Mutating a minibinder against a YdhG-like protein

The target is a YdhG-like domain-containing protein from Gammaproteobacteria.

Target sequence: MKPASVEDYIASKPPNAQQRLRELQSYLRATVAEAQDLLKWGKPALVDDGILFVYAAAKNHISLHPTPSVVAQLQNQLGSHEYSENTIKFPINEPIPSTLVTTIAELRVFEKNSLGIKWR

Starting minibinder: MSPRATRKLLREARGFVKWARLLIGQFTPNSDIDNIDRMIRGGDRFERRVLRLIRFMDPASRREMERLLRDMQALLRELRRLFRELKRSR

All structures and binding effects described here are computed, and none has been measured.

The first variant carries K8R, in the binder's first helix, and predicted affinity stays about level. K8 lies against target E34 and forms a salt bridge with target D48. Arginine pairs with both acidic residues, and binder R14 gains a salt bridge to target E106. These extra charge pairs bring no evident benefit, so the starting design remains the incumbent, the best design so far and the base for each new mutation.

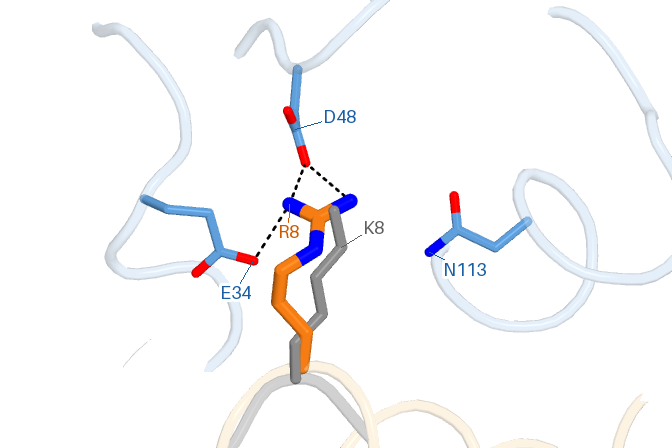
K8R, with the old side chain in gray, the new one in orange and target residues E34, D48 and N113 in blue. Here and below, any dashes link polar atoms that lie close in one sampled model; only those that persist from model to model count as bonds in the text.

R49V, in the second helix, leaves computed binding essentially unchanged. R49 only grazes target S114, and valine makes no lasting contact with the target, although binder L23 now rests against target Q73. The arginine seems to offer little here that could be lost. The mutation is not kept.

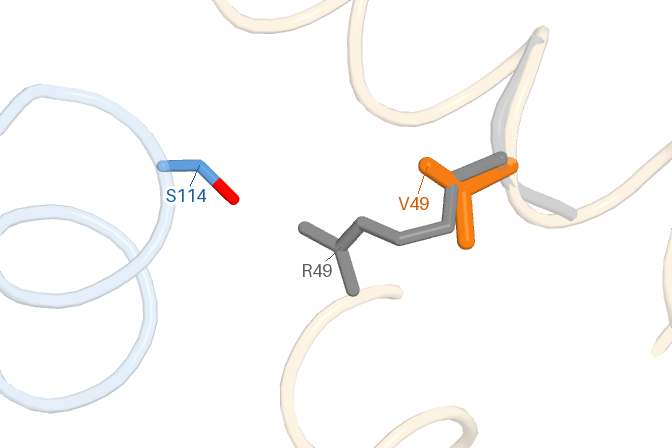
R49V, shown with target S114.

M39V, also in the second helix, is predicted to boost binding greatly. Methionine lies against target F110, whereas valine meets target L115, and binder R14 picks up a salt bridge to target E106. Both side chains are nonpolar, so the gain may come from shape: a compact valine could fit this hydrophobic patch more easily than a long, flexible methionine. This variant becomes the incumbent.

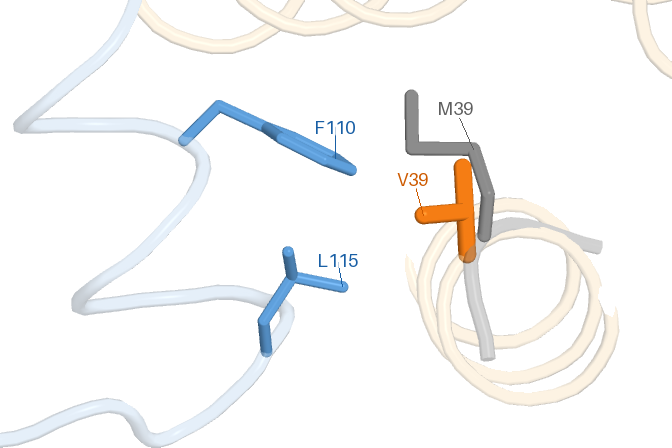
M39V, shown with target F110 and L115.

With W19F, in the first helix, predicted affinity falls. The tryptophan spreads across target S69, V70, Q73, L107, F110, E111 and L115. Phenylalanine holds part of this surface and makes a backbone hydrogen bond to Q73, but it loses S69, V70 and E111. The salt bridge from binder R14 also goes. The smaller ring probably covers too little of this broad site, and W19 stays.

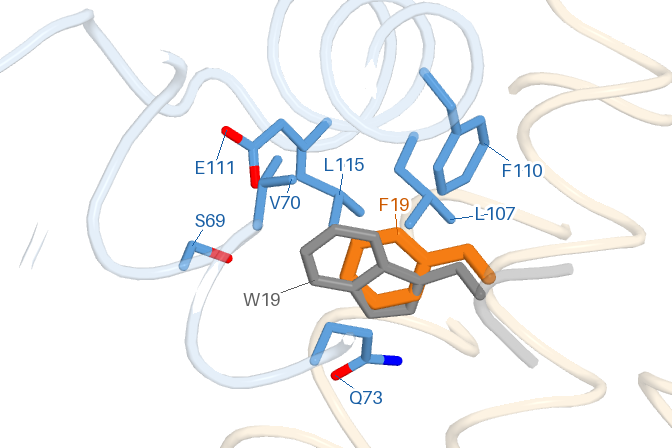
W19F, with target S69, V70, Q73, L107, F110, E111 and L115.

The variant with F46L, in the second helix, is predicted to bind much more tightly. Phenylalanine only brushes target S114, while leucine settles against the ring of target F110, which binder E12 no longer touches. A plausible reading is that leucine gives this aromatic side chain a better nonpolar partner than an acidic residue can be. The new incumbent carries M39V and F46L.

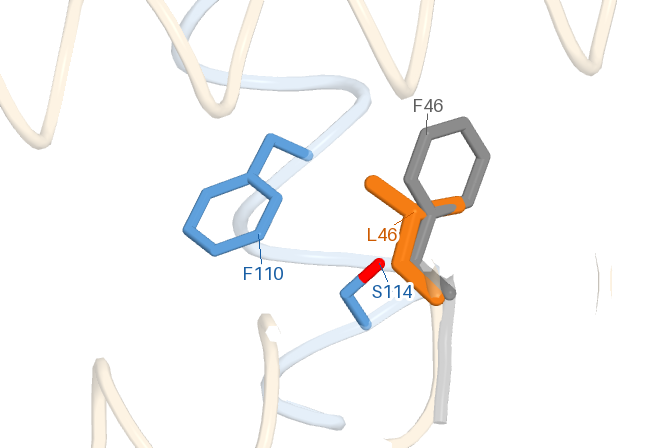
F46L, shown with target F110 and S114.

R49N is predicted to diminish binding. In the incumbent, R49 makes glancing contact with target N113 and S114, and asparagine has no stable target partner. So small a change in contacts does not explain the result. Asparagine is generally a poor helix former, which may contribute. The incumbent keeps its arginine.

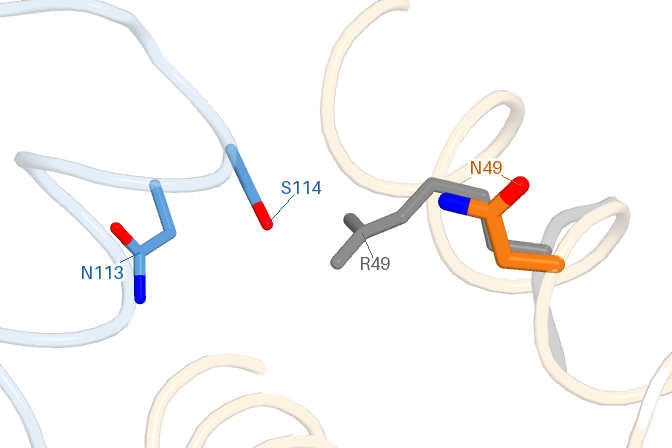
R49N, shown with target N113 and S114.

Computed binding goes down sharply with L22V, in the first helix. Leucine touches target Q73, Q77 and L107, but valine reaches only Q73. Binder Q26 also loses its hydrogen bond to the Q73 backbone. Valine is shorter and branches close to the main chain, so it probably cannot span the gap to these target helices. L22 is retained.

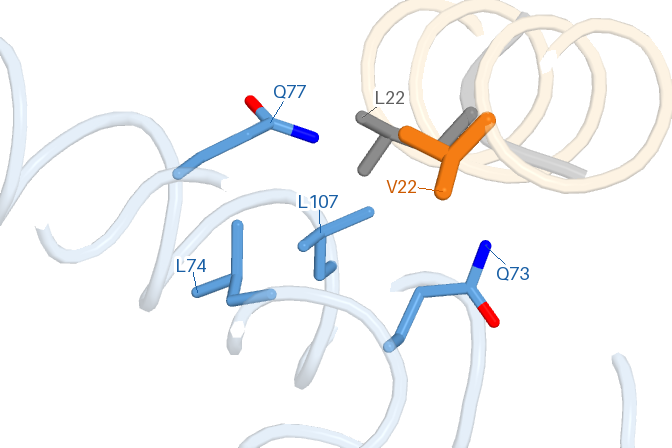
L22V, with target Q73, L74, Q77 and L107.

Next comes E12L, in the first helix, and predicted affinity falls. The glutamate rests against target N113 and hydrogen bonds to both the backbone and the side chain of target S114. Leucine touches target V109 and N113, but its side chain cannot form hydrogen bonds, and binder W19 loses touch with target S69. The polar pairing with S114 appears to be worth more than added nonpolar contact, so E12 stays.

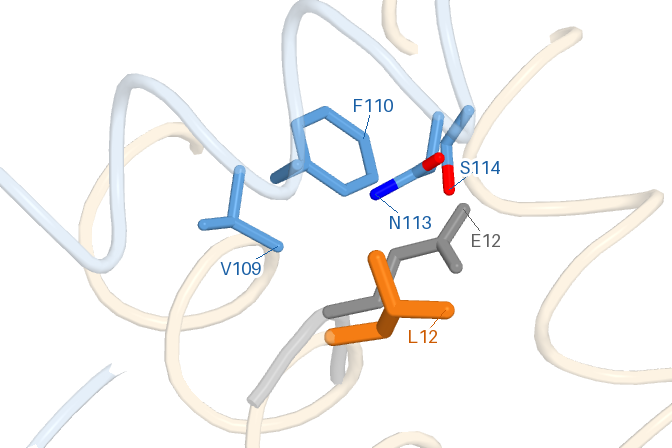
E12L, with target V109, F110, N113 and S114.

The L46N variant is predicted to bind far more weakly. Where leucine sits against target F110, asparagine only skims F110 and S114. Binder R49 gains a hydrogen bond to target S114, which does not make up the difference. Asparagine resembles leucine in outline but is polar, suggesting that hydrophobic character matters at this position. The incumbent is unchanged.

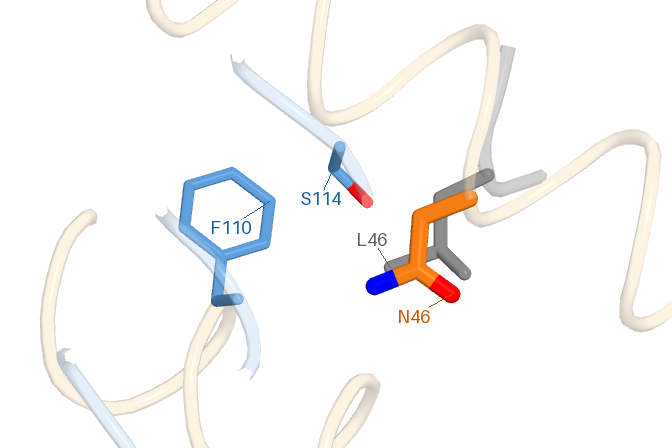
L46N, shown with target F110 and S114.

With W19M, computed binding goes down. Methionine keeps the contacts with target L107 and F110 but gives up S69, V70, Q73 and E111, along with the hydrogen bonds that W19 makes to Q73 in this incumbent. Binder Q26 gains a hydrogen bond to Q73. As with phenylalanine, a smaller hydrophobic residue seems unable to replace the wide indole ring, and the mutation is dropped.

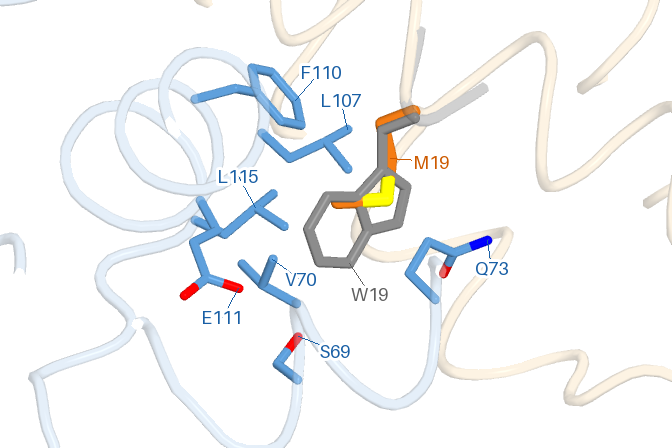
W19M, with target S69, V70, Q73, L107, F110, E111 and L115.

L22M makes little difference to predicted affinity. Methionine preserves leucine's contacts with target Q73, Q77 and L107 and also reaches target L74. It appears long enough for the site, although the cost of ordering a flexible chain may offset the added contact. With no clear gain, the incumbent keeps leucine.

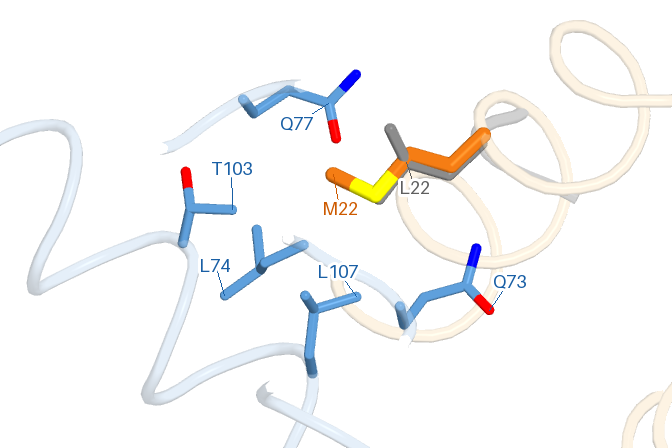
L22M, with target Q73, L74, Q77, T103 and L107.

Predicted affinity falls steeply with L23Y, in the first helix. Both leucine and tyrosine make only faint contact with target Q73, and the differences lie elsewhere. Binder W19 loses target S69 and V70, the salt bridge to target E34 passes from binder R11 to R4, and binder E12 touches target F110 again. Position 23 is one helical turn from W19, so the bulky ring may disturb the tryptophan or shift how the helix sits. L23 stays.

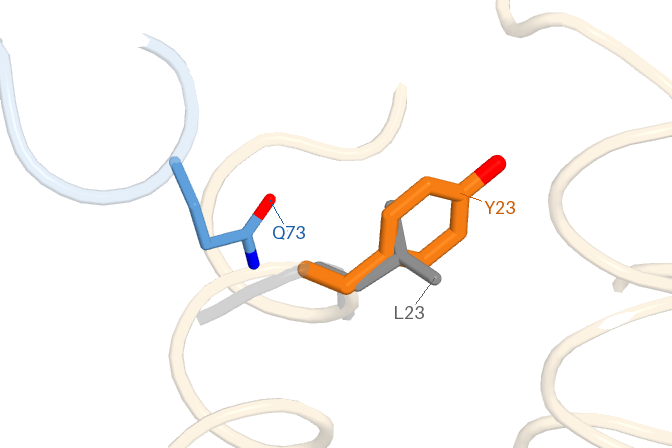
L23Y, shown with target Q73.

L46S is predicted to diminish binding greatly. Serine trades the contact with target F110 for a hydrogen bond to target S114. The binder's first helix also loses contacts: E12 with target N113, R14 with target E106 and W19 with target S69. A small polar residue probably leaves F110 poorly covered and loosens the surrounding interface. The incumbent stands.

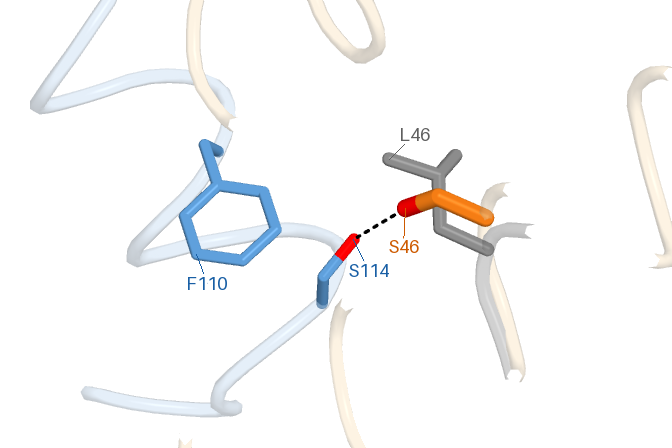
L46S, shown with target F110 and S114.

The variant with G42Y, in the second helix, is predicted to bind much more weakly. Glycine makes marginal contact with target F110, S114 and L115. With tyrosine, the complex cannot be modelled reliably, so there are no new contacts to interpret. The helix may pass too close to the target here to admit a large ring. G42 is kept.

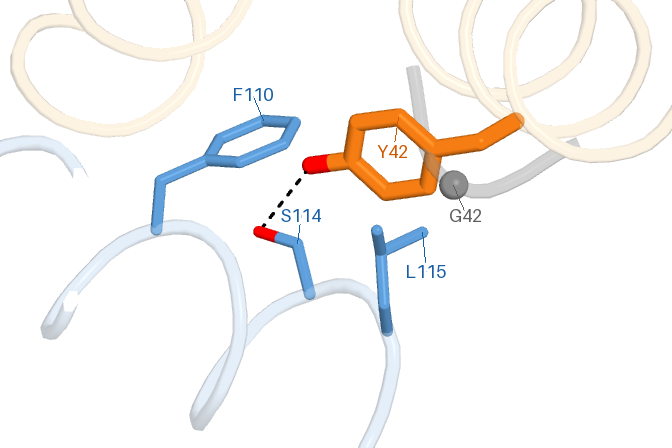
G42Y, shown with target F110, S114 and L115.

Computed binding goes down with L22I. Isoleucine touches target Q73, Q77 and L107 just as leucine does, so the contacts alone give no explanation. The series offers a clue, however. Isoleucine and valine both branch at the beta carbon, while leucine and methionine do not, and that early branch may suit the helix or the local fit less well. Leucine remains.

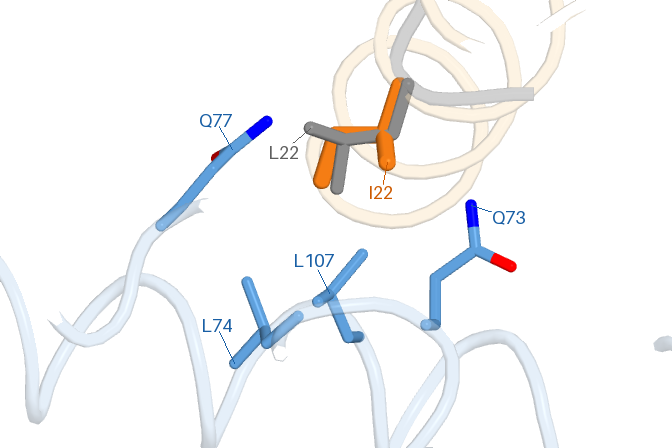
L22I, with target Q73, L74, Q77 and L107.

With L46R, predicted affinity falls a long way. Arginine gives up target F110 and hydrogen bonds to target S114, while binder E12 swaps a hydrogen bond with S114 for one with target N113. Asparagine, serine and arginine differ widely in size yet fare alike, which points to the lost nonpolar contact with F110 as the shared cause. L46 is retained.

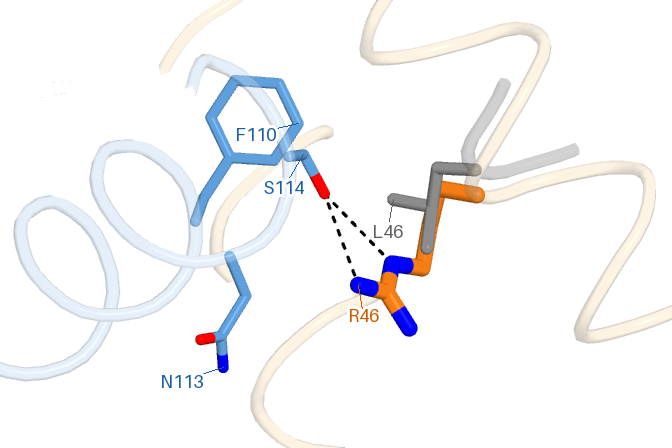
L46R, shown with target F110, N113 and S114.

With R11V, in the first helix, predicted affinity rises substantially. Arginine lies along target T31, V32 and V109, hydrogen bonds to the T31 backbone and forms a salt bridge with target E34. Valine drops these polar links and nestles against target T31, E106 and V109. Binder E12 also gains contact with V109, while binder R14 loses its salt bridge to E106 and binder L22 loses target L107. A compact nonpolar group may suit this spot better than a long, charged chain that must shed water and mobility to bind. R11V joins M39V and F46L in the incumbent.

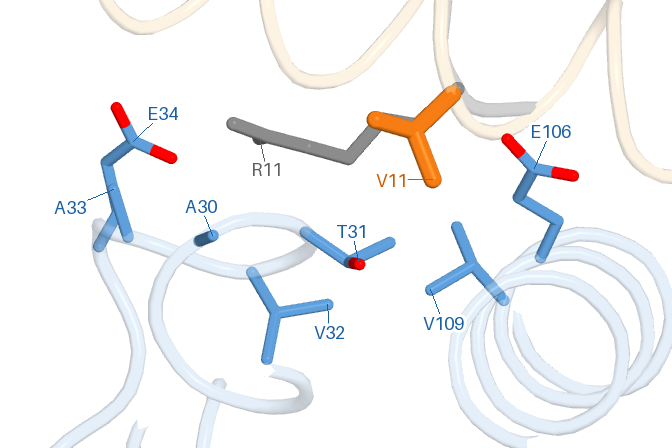
R11V, with target residues including T31, V32, E34, E106 and V109.

R49L leaves computed binding about where it was. In this incumbent, R49 hydrogen bonds to target S114. Leucine has no persistent target contact, and binder W19 gains contact with target L115. The hydrogen bond therefore looks dispensable, but the mutation offers no advantage and is not carried forward.

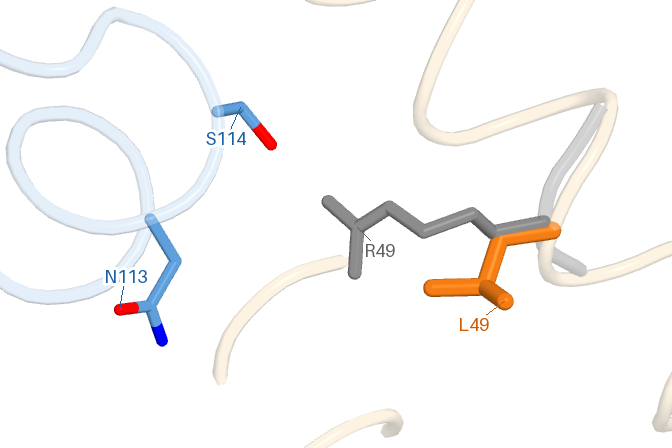
R49L, shown with target N113 and S114.

The best design of the series carries R11V, M39V and F46L. It is predicted to bind far more tightly than the starting design, and its interface is modelled with confidence.

Final sequence: MSPRATRKLLVEARGFVKWARLLIGQFTPNSDIDNIDRVIRGGDRLERRVLRLIRFMDPASRREMERLLRDMQALLRELRRLFRELKRSR

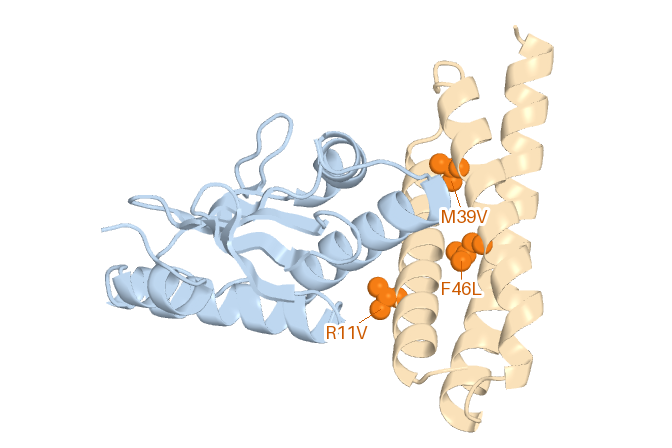
The final complex, with the target in pale blue, the binder in pale orange and the side chains changed by R11V, M39V and F46L as orange spheres.

For this target, the predictions favor well-fitted nonpolar side chains around target L107, V109 and F110. On the binder's first helix, that means a compact valine at 11, a broad tryptophan at 19, and leucine or methionine at 22. On the second, it means leucine at 46 against F110, and valine over methionine at 39, although V39 has no steady target contact in the final model and its benefit may be indirect. Among polar contacts, binder E12 pairing with target S114 appears worth keeping. Position 8 accepts lysine or arginine near target E34 and D48, and position 49 tolerates valine or leucine in the designs where they are tried.

The predictions disfavor polar or charged residues at 46, where phenylalanine also trails leucine, as well as smaller replacements for W19, beta-branched residues at 22, leucine at 12 and asparagine at 49. Tyrosine is strongly disfavored at 23 and 42, which suggests that a position making little contact with the target may still have no room to spare.